Biochemist: The target is Fumarase D: MKDRTYESITSEDEVCCIIGQAVIELSTEQQPVTKSTLALKLLSMADRDSDDERVLLYWIARKAINQPQYLVNQQQQWA

The starting antibody Fv is: VH: EVQLVQSGAEVKKPGASVKVSCKASGYPITGSFLYWVRQAPGQGLEWIGEILPVSGATNFNEKFKSRATLTVDTSTSTAYLELSSLRSEDTAVYYCARPGRDYYWGQGTLVTVSS VL: DIQMTQSPSSLSASVGDRVTITCKASQNIDRMLAWFQQKPGKAPKGLIRSLSKRQSGVPSRFSGSGSGTDFTLTISSLQPEDFATYYCQQFYDDEYTFGQGTKVEIK

Modelled complex:
Amino acid sequence: MKDRTYESITSEDEVCCIIGQAVIELSTEQQPVTKSTLALKLLSMADRDSDDERVLLYWIARKAINQPQYLVNQQQQWA
Amino acid sequence: EVQLVQSGAEVKKPGASVKVSCKASGYPITGSFLYWVRQAPGQGLEWIGEILPVSGATNFNEKFKSRATLTVDTSTSTAYLELSSLRSEDTAVYYCARPGRDYYWGQGTLVTVSS
Amino acid sequence: DIQMTQSPSSLSASVGDRVTITCKASQNIDRMLAWFQQKPGKAPKGLIRSLSKRQSGVPSRFSGSGSGTDFTLTISSLQPEDFATYYCQQFYDDEYTFGQGTKVEIK
């Protein structure tokens, strides 16, 4: 049986990495980093990723930019 | 194959509450958001709100925020919409839906509110 | 919140016709628009996600286009199975509103 603490930490780490990757891609493309450009970048990253299981992570990332509860609610371990 | 199977039709009186279930199969319920949408007879689609089952986080259309509750029981792979203080204008088919690369919809649950 | 206005509310068309349905947003929603098809007595079915991406099993005669505030669903050659009601939905902000629907009927 999988450890729920491990799964929780892994998902949060992946979401944070996805947001970081979006920031790096925007910077590389010489685009400003804003909530709007991040949201659009995350949408395009989701569209090009062949892994269907990661689609949720991109959606969580996009939602968390404006609604942190989608990330904070999973983060008892971050306190 | 992803399936969302909803509970049966309900008849309620004004002021009552209704609780509609949506059982997910073919994917782990924690693997996506779940949306709730309703459709009054002869009318269009109206988004009620969403839940992220992995954490329980929710967000609502402001119209429903004070009366709607979304929950998930991950052990039974079942999501619930509870709508309180029912009025006749709440008569509608209520759908659950799973967004993603492909959208999947439940079959709908007719809730009739009549005196 | 963001209002979505579809036009026309209904239209009559013949098999083989090119059908165009428009959806206007009350503010810029970038590419964050989806299209759904609903036949009488059935649950809706996803057609187009993220403006122009067809969902699995959706025929190539369906296409989505537009940007910003003005969006179009096009059916290039209407088939008998395409007579239905079509809805747009924005997912730009925190409340995912639908358009009021466009009913496509047999002429």

Where do they meet?

Structural biologist: On a mostly helical surface, with hydrophobic Leu40, Leu43, Leu56, Trp59, Ile60 and Tyr70, acidic Asp47 and Asp52, and basic Arg62 and Lys63. Binder residues carry HC or LC, for heavy or light chain, and all others are the target's. Numbering is sequential along each chain. Structures and outcomes are all computed, not measured, with each effect resting on how a predicted interface scores. Each mutant is compared with the parent, the best design so far.

Biochemist: What does HC Ser55 to Asp do?

Structural biologist: This CDR-H2 serine grazes Asn73. The mutation is predicted to be deleterious. Asp only brushes Gln74 and Gln77, while HC Asn59 loses its hydrogen bond to Gln67 and LC Tyr96 its packing on Lys63. The new charge may lack a partner.

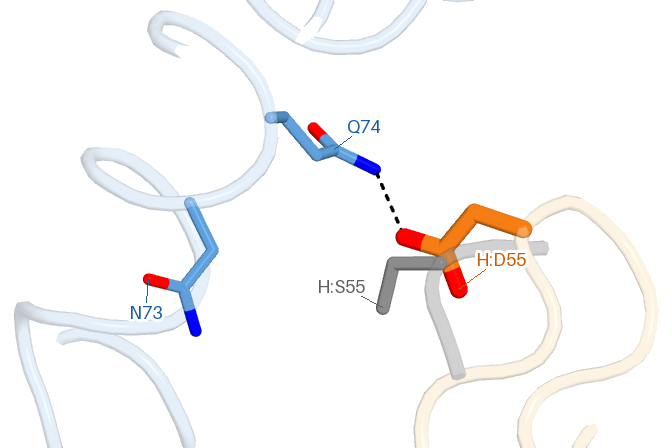
HC Ser55 to Asp near Asn73 and Gln74, with the old side chain gray, the new one orange and target residues blue. Here and below, any dashes link polar atoms that lie close in one sampled model; only those that persist from model to model count as bonds in the text.

Biochemist: And HC Glu50 to Asp, HC Ser55 to Thr, LC Asp30 to Asn and LC Tyr96 to Asp together?

Structural biologist: HC Glu50 salt-bridges Lys63 and hydrogen-bonds Tyr70, and HC Ser55 grazes Asn73. LC Asp30 rests on Leu40, and LC Tyr96 hydrogen-bonds Arg62 and Lys63. The mutant is inferior by the score. It has no reliable placement, so I can only suspect that shortening both partners of Lys63 is costly.

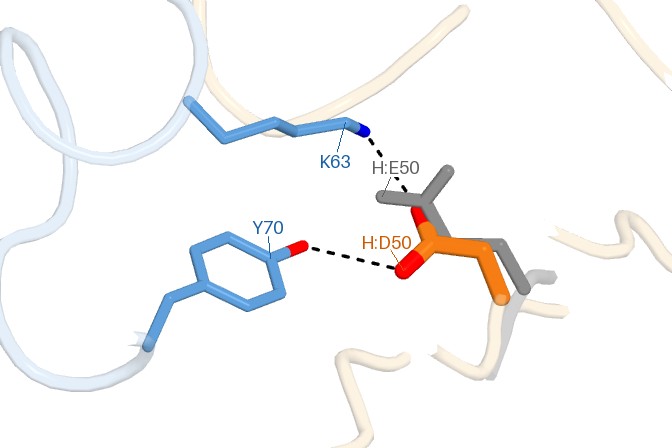
HC Glu50 to Asp, with Lys63 and Tyr70.

Biochemist: What about LC Met32 to Tyr?

Structural biologist: In CDR-L1, the methionine lies against Ala39, Leu40 and Leu43. The modelled interaction gets stronger, making this the parent. Tyr keeps both leucines and hydrogen-bonds the Ser44 backbone, while LC Ser50 and LC Lys53 gain hydrogen bonds to Asp47. A ring with a hydroxyl probably suits a greasy patch with a polar rim.

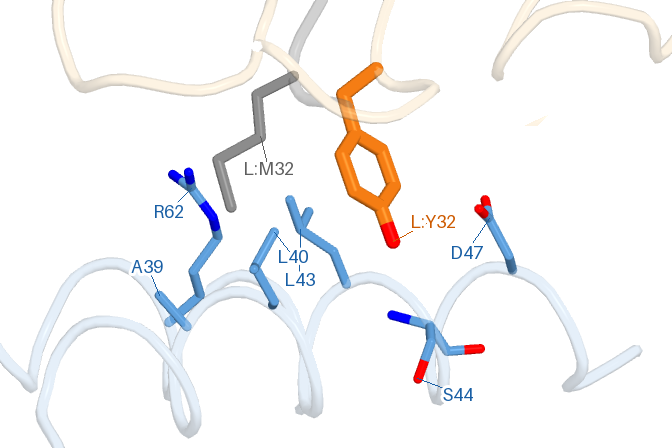
LC Met32 to Tyr, with Ala39, Leu40, Leu43, Ser44 and Asp47.

Biochemist: Take HC Phe33 to Arg, HC Gly56 to His, LC Ser50 to Gly and LC Tyr92 to Leu.

Structural biologist: HC Phe33 nestles among Leu56, Trp59, Ile60, Lys63 and Tyr70, and HC Gly56 skims Asn73 and Gln74. LC Ser50 bonds to Asp47, and LC Tyr92 touches Leu40 and Arg62. This mutant is far less likely to bind, by the model, and no trustworthy complex emerges. Putting a charge in the phenylalanine's hydrophobic pocket is a plausible cause, though untested alone.

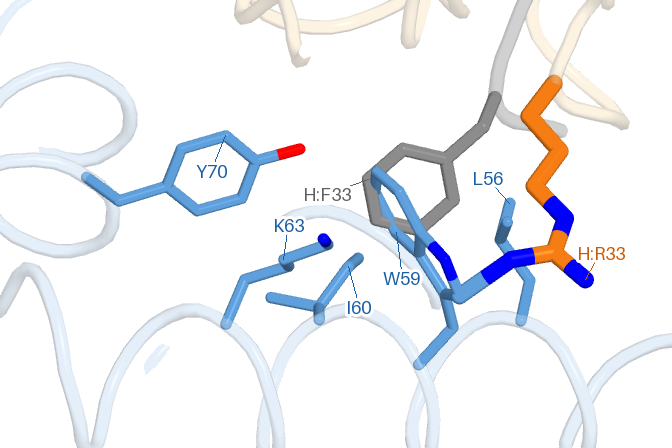
HC Phe33 to Arg, with Leu56, Trp59, Ile60, Lys63 and Tyr70.

Biochemist: How does HC Gly31 to Ile fare?

Structural biologist: This CDR-H1 glycine just reaches Leu56. The mutation is predicted to be harmful. Ile picks up Tyr6, so the contacts don't explain it. Perhaps a bulky, branched residue strains the loop.

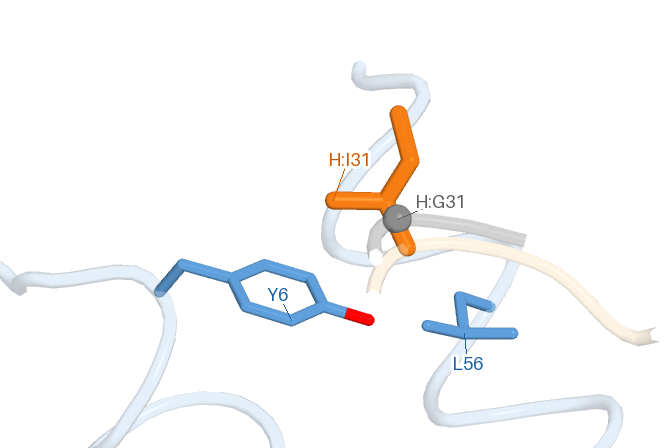
HC Gly31 to Ile, with Tyr6 and Leu56.

Biochemist: And LC Tyr92 to Val?

Structural biologist: That CDR-L3 tyrosine leans on Leu40, and its backbone hydrogen-bonds Arg62. Val is predicted to be beneficial and is carried forward. Both contacts survive, and LC Tyr96 gains a hydrogen bond to Arg62. The ring seems dispensable, and a compact side chain may let the loop settle better.

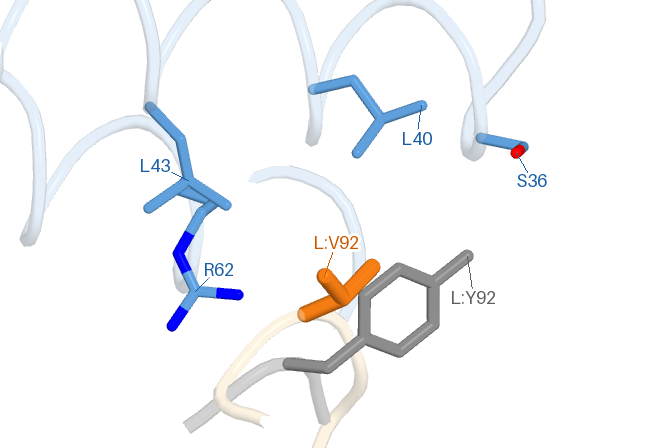
LC Tyr92 to Val, with Leu40, Leu43 and Arg62.

Biochemist: What of HC Glu50 to Tyr, HC Asn59 to Leu, HC Arg101 to Lys and LC Asp93 to Thr?

Structural biologist: HC Glu50 holds Lys63 and Tyr70, and HC Asn59 hydrogen-bonds Gln67. HC Arg101 salt-bridges Asp52 and bonds to the backbone of Asp49 and Ser50, while LC Asp93 skims Arg62. The modelled interaction gets much weaker, with no dependable pose. Several polar links are probably disturbed at once. Lys, for instance, keeps arginine's charge but lacks its broad hydrogen-bonding group.

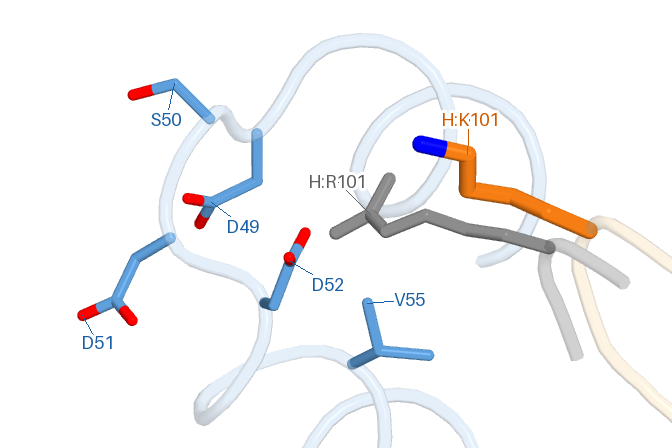
HC Arg101 to Lys, with Asp49, Ser50 and Asp52.

Biochemist: Suppose we combine HC Tyr35 to Ala, LC Asp94 to Ile and LC Tyr96 to Ser.

Structural biologist: HC Tyr35 brushes Trp59, LC Asp94 salt-bridges Lys63, and LC Tyr96 hydrogen-bonds Arg62 and Lys63. The combination is predicted to be deleterious. Ala and Ser make no lasting contact, while Ile meets Asn66 and forms a backbone hydrogen bond with Lys63. That likely fails to replace the side-chain partners the basic pair loses.

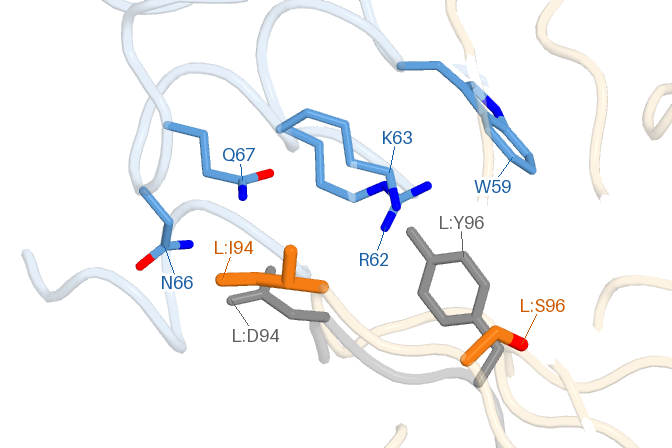
LC Asp94 to Ile and LC Tyr96 to Ser, with Arg62, Lys63 and Asn66.

Biochemist: And LC Arg49 to His, LC Ser50 to Lys, LC Lys53 to Thr and LC Phe91 to Trp?

Structural biologist: The first three converge on Asp47 through salt bridges and hydrogen bonds. LC Phe91 covers Leu43 and Trp59, its backbone bonding to Arg62. By the score, the mutant is inferior. Trp keeps those contacts and the new Lys pairs with Asp47, but His and Thr disengage, and HC Arg101 loses its bonds to Asp49 and Asp52. Thinner coverage of these acids may contribute.

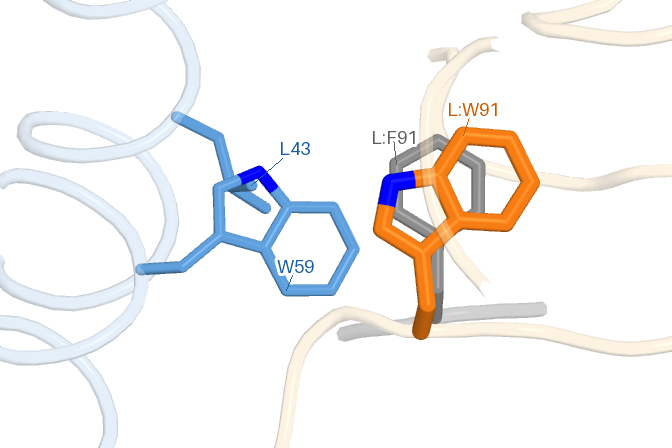
LC Phe91 to Trp, with Leu43 and Trp59.

Biochemist: What happens with HC Thr30 to Val?

Structural biologist: The threonine has a glancing contact with Leu56. The mutation is predicted to be neutral, so the parent stays. Val, similar in shape, touches Tyr6, which apparently adds little.

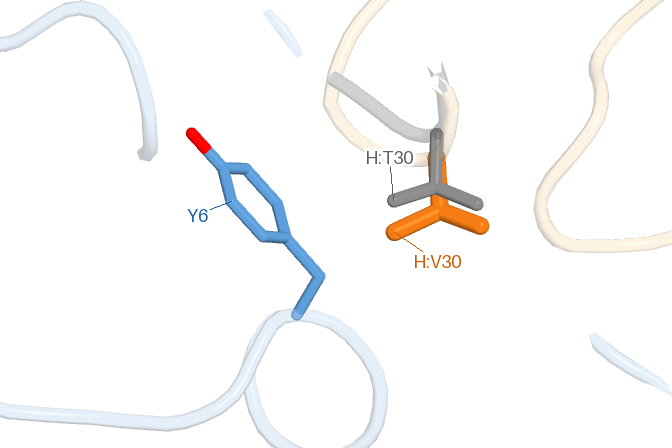
HC Thr30 to Val, with Tyr6.

Biochemist: How about HC Val54 to Arg, HC Ser55 to Asn, HC Pro99 to Glu and HC Gly100 to Leu?

Structural biologist: HC Ser55 skims Tyr70, Val72 and Gln74, and the others have no persistent contact. The mutant is more likely to bind, by the model, and becomes the parent. In CDR-H2, Arg salt-bridges Glu53 and hydrogen-bonds Ser11, while Asn bonds to the backbone of Tyr70 and Val72. In CDR-H3, Glu lies against Trp59 and Leu against Asp52, Val55 and Leu56. LC Asp94 loses its salt bridge, but recruiting idle positions probably outweighs that. No single mutation can take the credit.

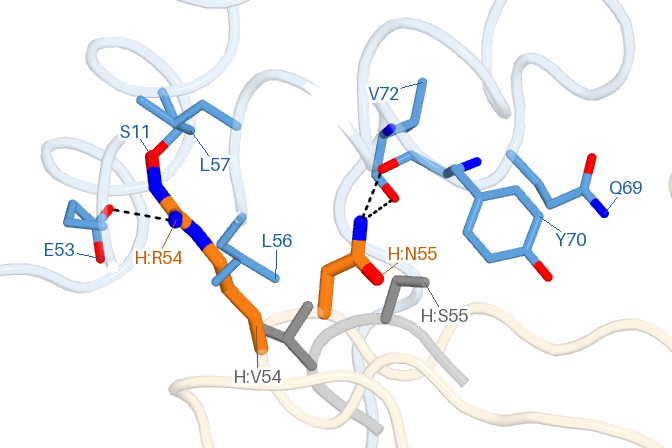
HC Ser55 to Asn and HC Val54 to Arg, with Ser11, Glu53, Tyr70 and Val72.

Biochemist: And LC Phe91 to Ile?

Structural biologist: In this parent, the ring sits on Leu43 and the backbone bonds to Arg62. The mutation is predicted to be harmless but no help, and isn't kept. Ile retains the backbone bond and trades Leu43 for Trp59, apparently an even hydrophobic exchange.

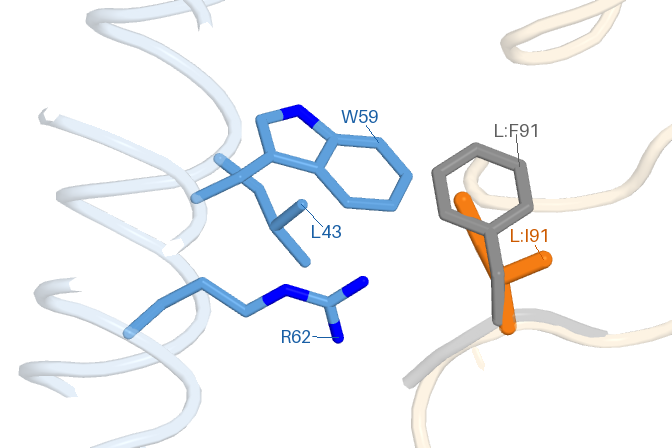
LC Phe91 to Ile, with Leu43, Trp59 and Arg62.

Biochemist: What about HC Gly31 to Ala?

Structural biologist: The glycine still grazes Leu56. The modelled interaction is about unchanged, and the parent stands. Ala makes the same faint contact, so a methyl seems to fit where isoleucine's bulk is unwelcome.

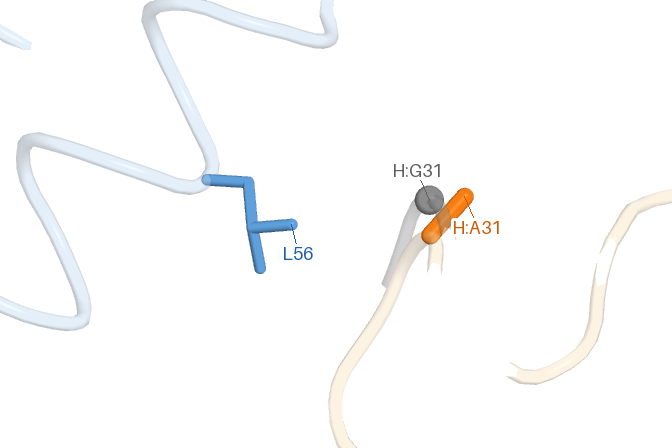
HC Gly31 to Ala, with Leu56.

Biochemist: Consider HC Gly56 to Asp, LC Tyr32 to Glu, LC Phe91 to Ile and LC Tyr96 to Phe.

Structural biologist: HC Gly56 has no stable contact. LC Tyr32 spans Leu40, Leu43 and Ser44, LC Phe91 meets Leu43 and Arg62, and LC Tyr96 bonds to Arg62 and Lys63. The modelled interaction gets weaker. Asp finds nothing, Glu keeps only Leu43, and Ile and Phe hardly engage. Since Ile alone is neutral, the lost tyrosine contacts are likelier causes.

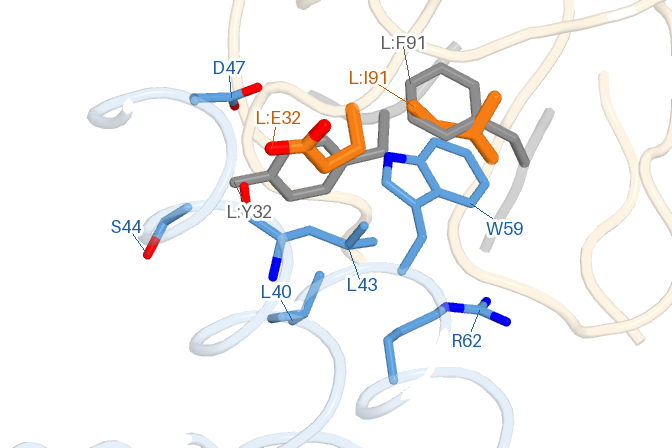
LC Tyr32 to Glu and LC Phe91 to Ile, with Leu40, Leu43, Ser44 and Arg62.

Biochemist: And LC Ser52 to Asn, LC Lys53 to Tyr and LC Phe91 to Tyr?

Structural biologist: LC Ser52 stays clear of the target, LC Lys53 rests on Asp47, and LC Phe91 meets Leu43 and Arg62. This mutant is superior by the score and takes over as parent. LC Asn52 stays clear too, and LC Tyr53 only brushes Asp47. LC Tyr91 covers both Leu43 and Trp59 and keeps the backbone bond, though LC Val92 leaves Leu40. The wider packing may explain the gain, but no mutant isolates it.

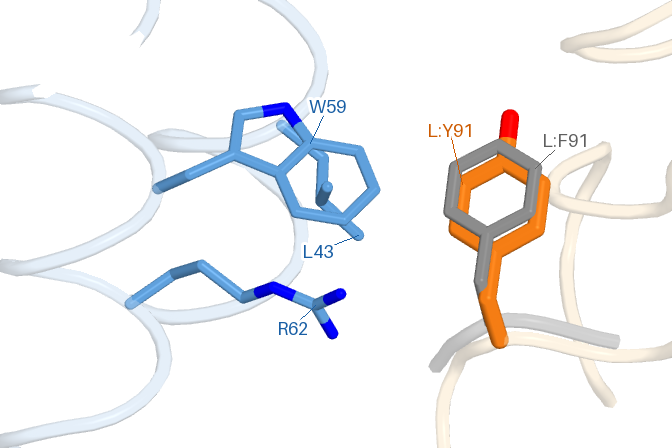
LC Phe91 to Tyr, with Leu43, Trp59 and Arg62.

Biochemist: What do HC Glu50 to His, LC Asp30 to Arg and LC Val92 to Asp do?

Structural biologist: HC Glu50 grips Lys63 and Tyr70, LC Asp30 touches Leu40, and LC Val92 skims Arg62. Together they are predicted to be strongly deleterious. Arg keeps Leu40 and adds a hydrogen bond to Ser36, and Asp makes a backbone bond to Arg62. His holds Tyr70 but loses Lys63, as does HC Phe33, and HC Arg54 loses its salt bridge. Removing the acid beside Lys63 is my leading suspect.

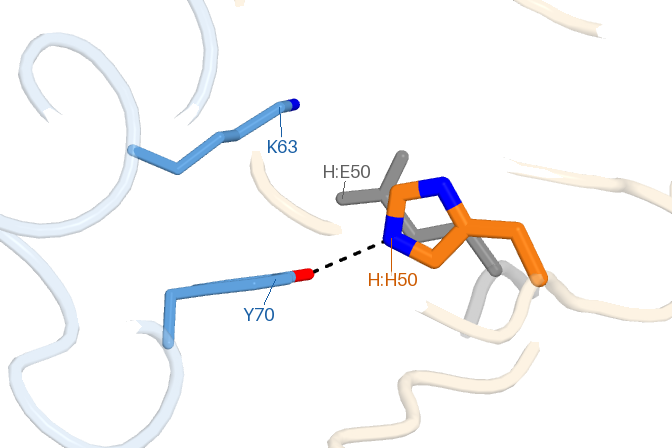
HC Glu50 to His, with Lys63 and Tyr70.

Biochemist: And LC Tyr91 to Trp?

Structural biologist: The tyrosine covers Leu43 and Trp59, with its backbone bonded to Arg62. Trp makes binding less likely, by the model. Its own contacts are the same, but hydrogen bonds shift elsewhere: HC Asn59 moves from Gln67 to Tyr70, and LC Tyr32 replaces LC Ser50 at Asp47. The larger ring may nudge the fit, though the contacts give no clear cause.

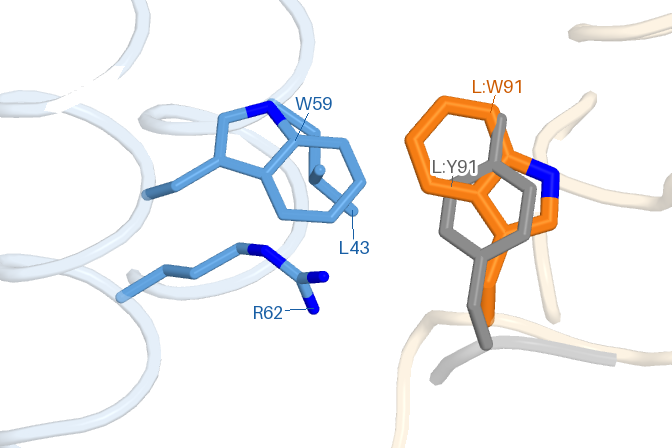
LC Tyr91 to Trp, with Leu43, Trp59 and Arg62.

Biochemist: What about HC Gly31 to Val, LC Asp30 to Phe and LC Ser50 to Lys?

Structural biologist: HC Gly31 grazes Leu56, LC Asp30 lies on Leu40, and LC Ser50 hydrogen-bonds Asp47. The set is predicted to be harmful. Val and Phe reach nothing new, Lys hardly meets Asp47, and HC Arg101 loses its bond to Asp49. The added bulk seems to cost polar contacts for little return.

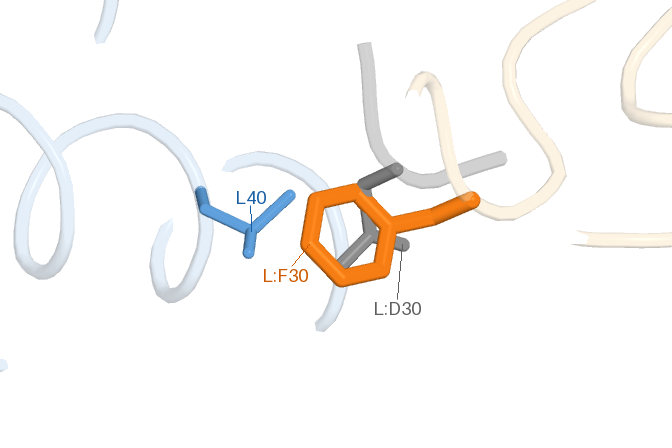
LC Asp30 to Phe, with Leu40.

Biochemist: Which design is best overall?

Structural biologist: The one with HC Arg54, HC Asn55, HC Glu99, HC Leu100, LC Tyr32, LC Asn52, LC Tyr53, LC Tyr91 and LC Val92. It is far superior to the start by the score, and its interface is confidently predicted. Its sequence is: VH: EVQLVQSGAEVKKPGASVKVSCKASGYPITGSFLYWVRQAPGQGLEWIGEILPRNGATNFNEKFKSRATLTVDTSTSTAYLELSSLRSEDTAVYYCARELRDYYWGQGTLVTVSS VL: DIQMTQSPSSLSASVGDRVTITCKASQNIDRYLAWFQQKPGKAPKGLIRSLNYRQSGVPSRFSGSGSGTDFTLTISSLQPEDFATYYCQQYVDDEYTFGQGTKVEIK

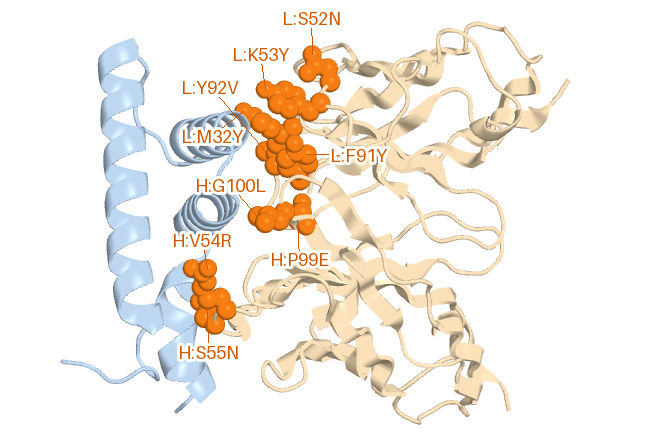
The final complex, target pale blue and binder pale orange, with side chains that differ from the start as orange spheres.

Biochemist: So what does this target want?

Structural biologist: The predictions favor hydrophobic cover flanked by matched polar groups. That means an aromatic HC Phe33 amid Leu56, Trp59, Ile60 and Tyr70, aliphatic HC Leu100 on Val55 and Leu56, and LC Tyr32 and LC Tyr91 over Leu43, with compact LC Val92 alongside. HC Glu50 and LC Tyr96 serve the basic pair. Arginines at HC 54, HC 101 and LC 49 meet Glu53, Asp52 and Asp47, while HC Asn55, HC Asn59 and LC Ser50 supply hydrogen bonds.

They disfavor Ile at HC 31, Asp at HC 55 and Trp at LC 91, each tested alone. On the weaker evidence of combined mutations, they also argue against putting charges at HC 33 or LC 32 and against stripping Arg62, Lys63 or the acids of their partners.